Side-chain choices in a minibinder for a SLAP domain-containing protein

The target was a SLAP domain-containing protein from Bacillales, possibly a single domain of it. Its binding site combined a strand available for backbone pairing with a neighbouring surface of helices, strands and loops, where charged and aromatic side chains lay close together.

Target sequence: MQQLQFEASWDKALAAEDRLEIKRIFDETKRHDQSDIVFTPIREANNHEEALLVTVLVHNFTNESLSFQNTRLLYSIQGEVIAEETFTLPALSIPHKTSMPWTFIFPKGSYQQQSDIVNGHIRLI

Starting minibinder, 76 residues: GVLRVETDDPKIAAKALKIALKLGIKNIIIKLEKYNRKVMSKIRKELKKIIRKDDDINIFRIYKDDKFSGLLIPEV

All structures and binding outcomes here were computed, and none came from an assay.

In the starting design, the binder's third strand made backbone hydrogen bonds with target N46 and H48. The long loop after it ran past target D18 and R43 toward W10 and W102. Every edit was made to the binder, and each design was compared with the baseline, meaning the best design up to that point.

The interface after R61F was predicted to be far more stable. In the third strand, arginine had hydrogen-bonded to the backbone of target N47. Phenylalanine gave that up, kept the backbone pairing with target N46 and laid its ring against both asparagines. A flat ring may have covered the paired strands better than a flexible, charged chain. Binder R44 also shifted, trading its salt bridge with target E50 for a bond to the N47 backbone. This design became the baseline.

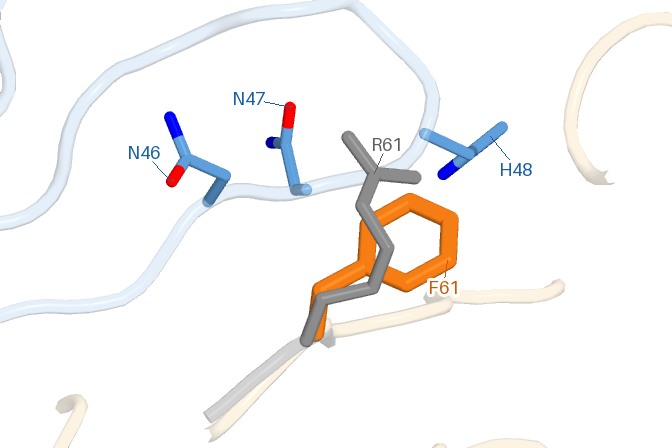
R61F beside target N46, N47 and H48, with the old side chain in gray, the new one in orange and target residues in blue. Throughout, dashed lines are the polar contacts of just the one model drawn; the text follows the consensus of the predictions, so the two can differ.

The L72N/I73V design's affinity was estimated to be far below the baseline's. In the binder's long loop, L72 had nestled among target W10, D18, R43 and T55. Asparagine kept the backbone bond to target T103 but rested only against W10, while valine at 73 preserved isoleucine's contact with target L53. That pointed to lost hydrophobic packing at 72, though the paired edits could not be separated.

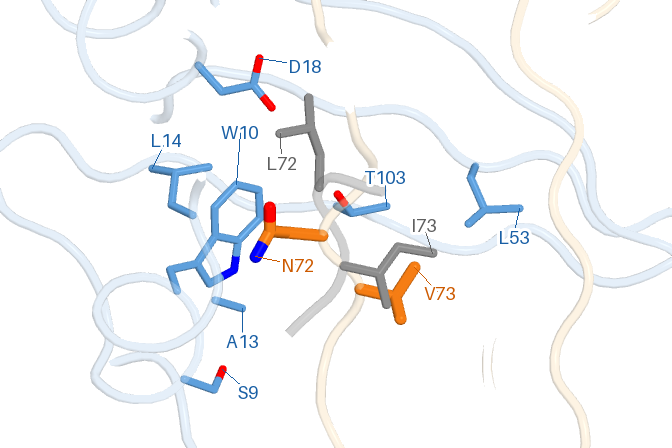
L72N/I73V near target W10, D18, L53 and T103.

Predicted affinity following E75H turned out about unchanged. Near the binder's tail, glutamate had only grazed target S9. Histidine lay against target W10, W102 and T103 and hydrogen-bonded to the T103 backbone. These richer contacts did not explain the flat result, and the baseline kept E75.

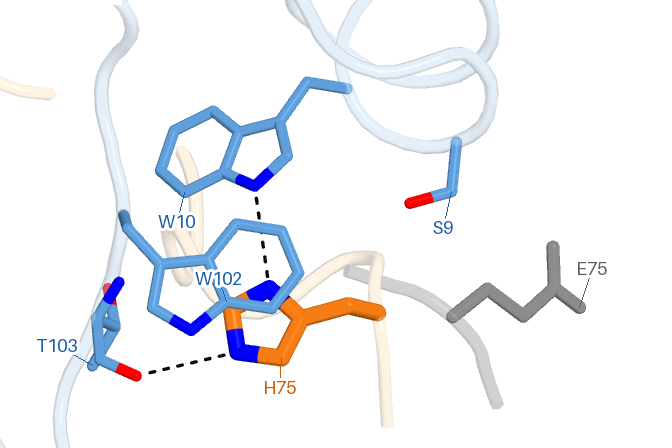
E75H with target S9, W10, W102 and T103.

With I62Q/D66W, modelled binding dropped sharply. Isoleucine in the third strand had leaned on target R43, which glutamine hardly reached. In the loop, tryptophan still touched that arginine but could not replace aspartate's salt bridge, and binder S69 lost a hydrogen bond to target D18. Either edit, or both, could have been responsible, and neither was kept.

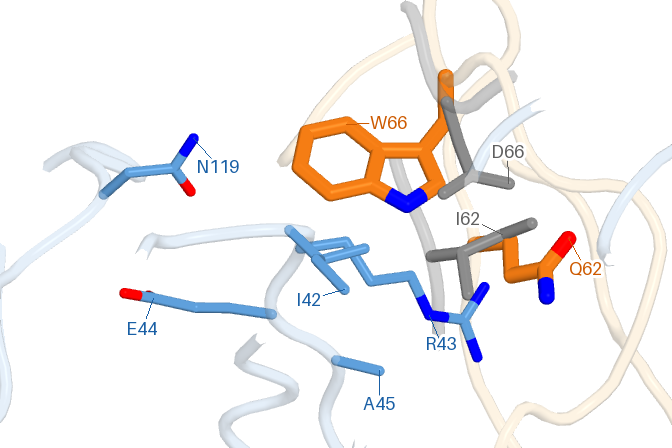
I62Q/D66W around target I42, R43, E44 and A45.

F60R left an interface that was expected to be much less stable. Phenylalanine in the third strand had rested against target N47 and L53. The arginine design could not be placed reliably on the target, so its contacts were unknown. A charged group was plausibly a poor replacement for a ring beside a leucine.

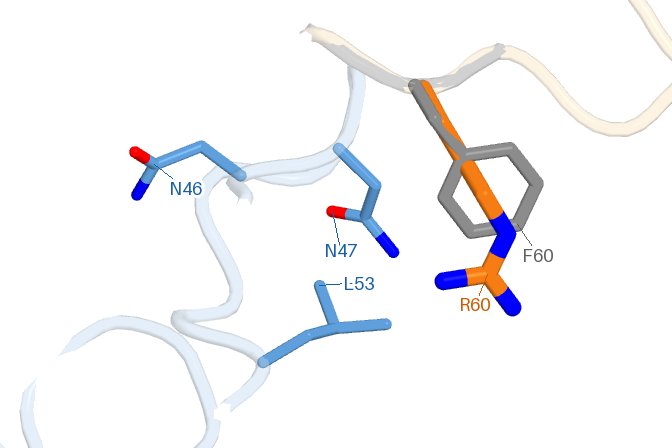
F60R laid onto the earlier design's pose, with target N46, N47 and L53.

The I62V design's affinity was estimated to be higher than the baseline's. Valine kept the contact with target R43, and, like isoleucine, it has the branched shape that suits a strand. Binder D66 stopped packing against target R43, as did binder I73 against target L53, so the contacts offered no clear reason for the gain. I62V joined R61F in the baseline.

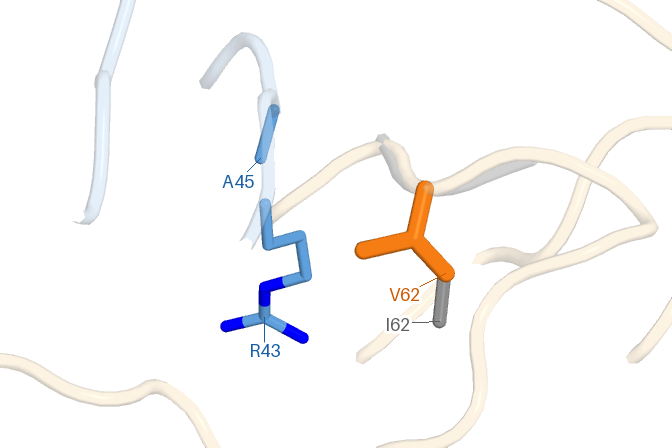
I62V beside target R43 and A45.

Computed affinity following L72K came out far lower. Lysine lay along target S9, W10 and A13, abandoning leucine's contacts with D18, R43 and T55 and the backbone bond to T103. Binder I73 also lost its contact with target T103. The charged tip probably could not settle where leucine had, and so drew the loop out of place.

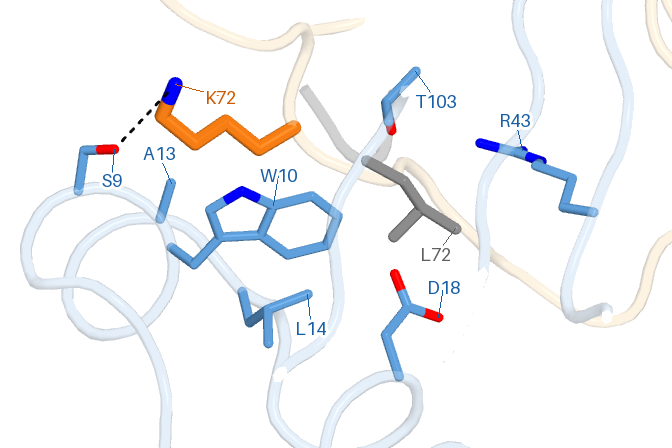
L72K among target S9, W10, A13, D18, R43 and T103.

With F68D, predicted binding fell steeply. The loop's phenylalanine had spanned target D18, E21, I42 and R43, whereas aspartate only brushed R43. Next door, binder S69 lost hydrogen bonds to target E17 and D18. The edit removed a broad nonpolar surface and brought negative charge toward an acidic helix, and both likely hurt.

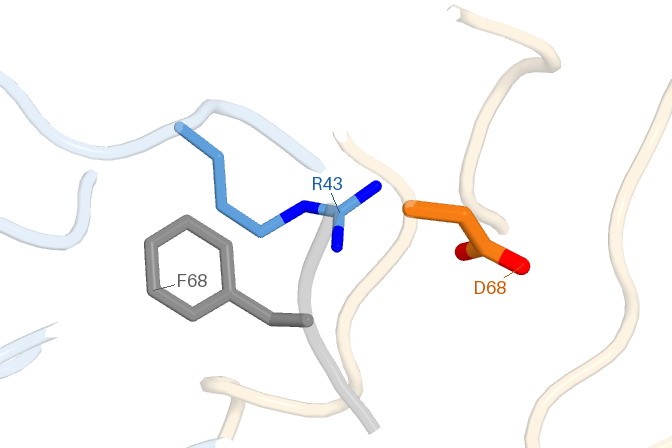
F68D and target R43, with the old binder laid onto the new pose.

The modelled interface after G70R was less stable. Arginine retained glycine's backbone hydrogen bonds to target D18 and R43 and added a contact with A15, so lost contacts were not the explanation. This part of the loop may have needed glycine's small size or backbone freedom.

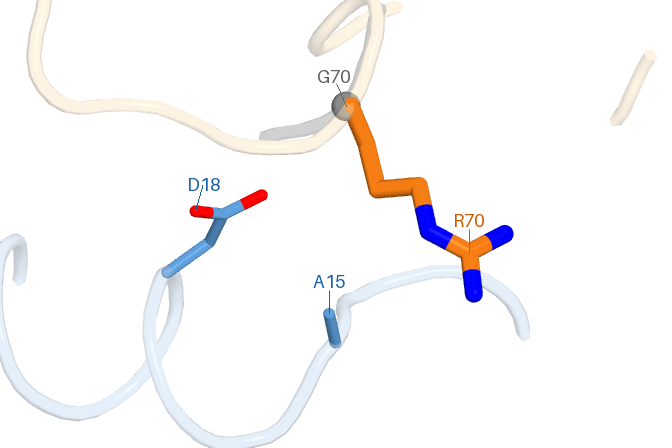
G70R next to target A15 and D18.

The L72A design's estimated affinity was below the baseline's. Alanine held the backbone bond to target T103 but was too short to reach W10, D18, R43 and T55, and binder P74 slipped off target W102. The penalty was milder than with lysine, suggesting that underfilling this spot cost less than introducing a charge.

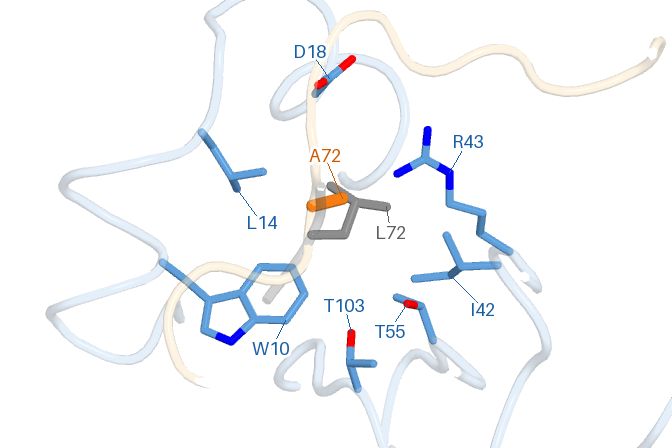
L72A with target W10, D18, R43, T55 and T103.

Predicted affinity following I73P turned out lower. Proline touched target W10 in place of T103, and neighbouring binder L72 lost its backbone bond to target T103 and its contact with D18. Proline restricts the backbone, and here it probably bent the loop away from its preferred path.

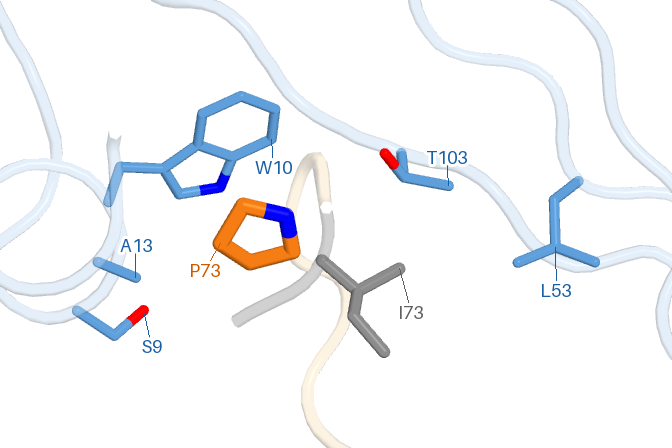
I73P near target W10, L53 and T103.

With E75H, now on the baseline carrying I62V, modelled binding rose. Where glutamate had skimmed target S9, histidine again met W10, W102 and T103 and bonded to the T103 backbone. This time the backbones of binder P74 and H75 also bonded to target S9. A ring able to form hydrogen bonds plausibly suited this tryptophan-lined patch, though why the benefit appeared only alongside V62 was unclear. E75H was carried forward.

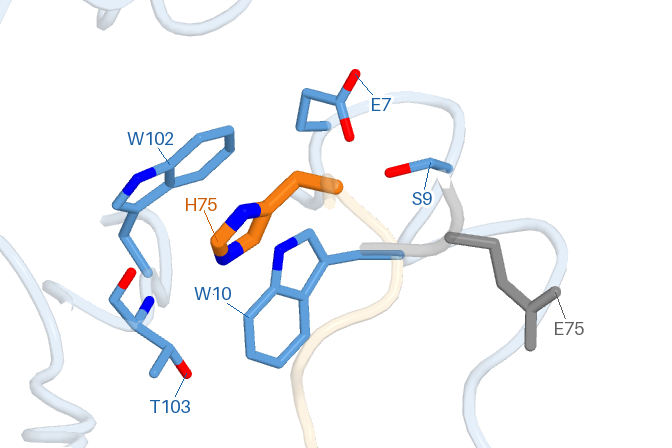
E75H with target S9, W10, W102 and T103, the old binder laid onto the new pose.

The interface after G70Y was predicted to be far less stable. Like arginine, tyrosine kept the backbone bonds to target D18 and R43 and reached A15. Elsewhere, amid some gains, binder F60 lost touch with target A45 and binder P74 lost its bond to target S9. Since both a charged and an aromatic replacement fared badly, bulk or reduced flexibility seemed the likelier problem.

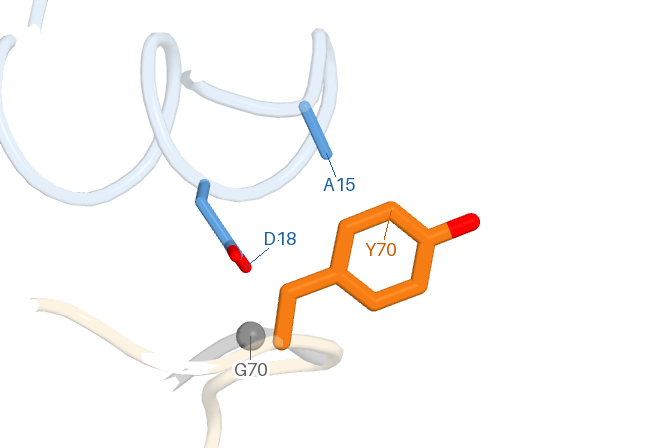
G70Y next to target A15 and D18.

The Y63L/K67P design's affinity was estimated to exceed the baseline's. In the third strand, leucine exchanged tyrosine's hydrogen bond to target N46 for nonpolar contact with V118. In the loop, lysine had sat near the like-charged target R24, while proline rested against E21. Binder Y35 moved off target Q114, S115 and D116 to bond with N46, as binder R44 now did too, and binder R37 paired backbones with target S115. Better packing, less repulsion or a stiffer loop could each have helped, and the edits entered the baseline together.

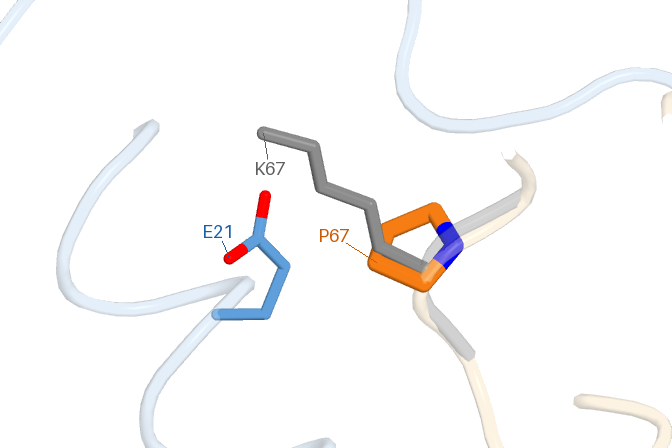
K67P beside target E21.

Computed affinity following I59Q was lower. Glutamine kept the strand's backbone pairing and side-chain contact with target H48, and even added a hydrogen bond. However, binder I51, F60 and F61 lost packing against target H48, A45 and N46, respectively. Isoleucine may have served partly to hold its neighbours in position.

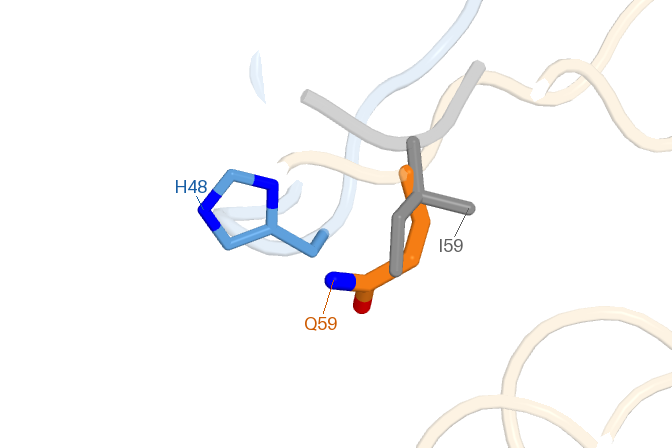
I59Q beside target H48.

With R37S/H75L, predicted binding dropped. In the binder's second helix, serine preserved the backbone pairing with target S115 but lost arginine's contact with Q113. At the tail, leucine only grazed target S9, giving up histidine's hydrogen bonds and its fit against W10, W102 and T103. The tail's losses looked larger, but neither edit was tested alone.

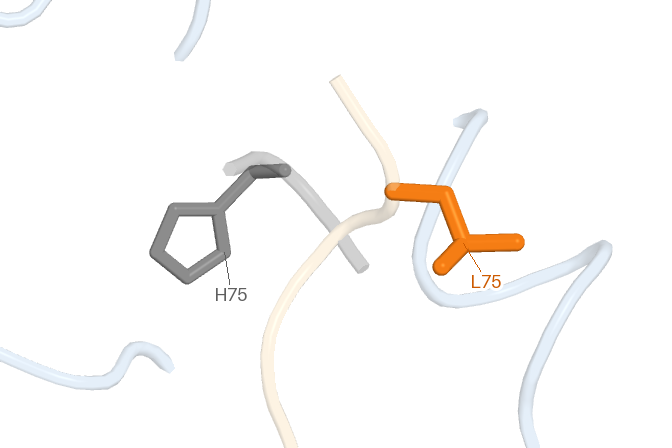
H75L, with the old binder laid onto the new pose.

The interface after F68H was expected to be much less stable. Histidine stayed against target E21, I42 and R43, hydrogen-bonded to them and reached I25, but left D18. Farther away, binder R37 lost its pairing with target S115, and binder F60 came off target A45 and N47. The smaller, polar ring may have satisfied its own bonds by shifting the binder at the expense of the wider interface.

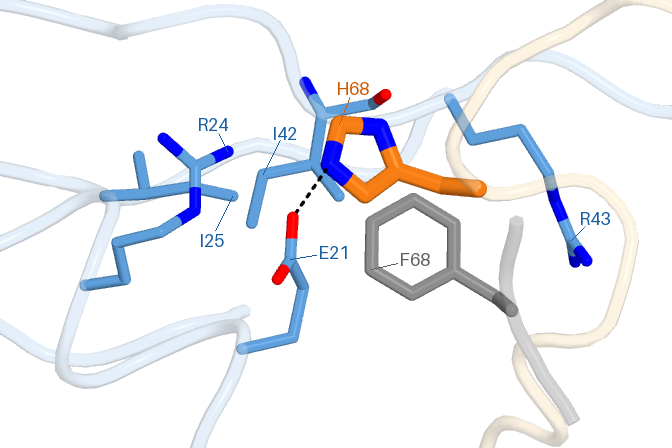
F68H with target E21, I25, I42 and R43, the old binder laid onto the new pose.

The I73N design's estimated affinity fell short of the baseline's. Isoleucine had sat against target T103, while asparagine made only glancing contact with L53, T103 and I105. Binder H75 also shifted away from target T103 toward E7. A nonpolar side chain at 73 probably helped to seat the tail.

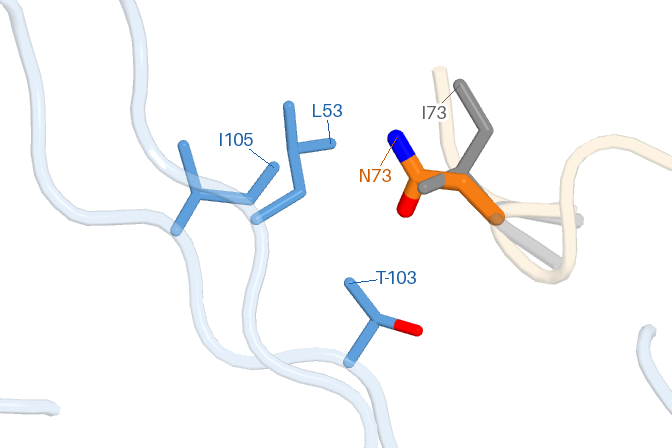
I73N near target L53, T103 and I105.

The best design overall was R61F/I62V/Y63L/K67P/E75H. Its interface was modelled with confidence, and it was predicted to bind far better than the start.

Final sequence: GVLRVETDDPKIAAKALKIALKLGIKNIIIKLEKYNRKVMSKIRKELKKIIRKDDDINIFFVLKDDPFSGLLIPHV

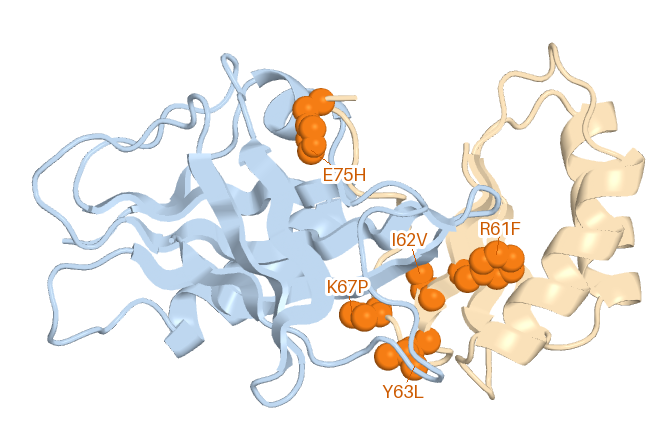
The whole final complex, with the target in pale blue, the binder in pale orange and side chains that differ from the start as orange spheres.

Taken together, the predictions favored a binder strand that paired with the backbone of target N46 and H48 and carried nonpolar side chains. That meant isoleucine at 59, phenylalanines at 60 and 61, and a compact valine at 62, with the ring at 61 giving the largest predicted gain. Leucine at 63 and proline at 67 were favored as a pair.

Along the binder's loop, the predictions favored phenylalanine at 68 against the target's acidic helix, glycine at 70, and leucine at 72 between target W10 and R43. They also favored isoleucine at 73 and, once V62 was present, histidine at 75 against the target's tryptophans. The best design kept the salt bridge from binder D66 to target R43, though its value was never isolated. The changes to avoid were polar or charged replacements at 59, 60, 68, 72 and 73, bulk at 70, a short side chain at 72 and proline at 73.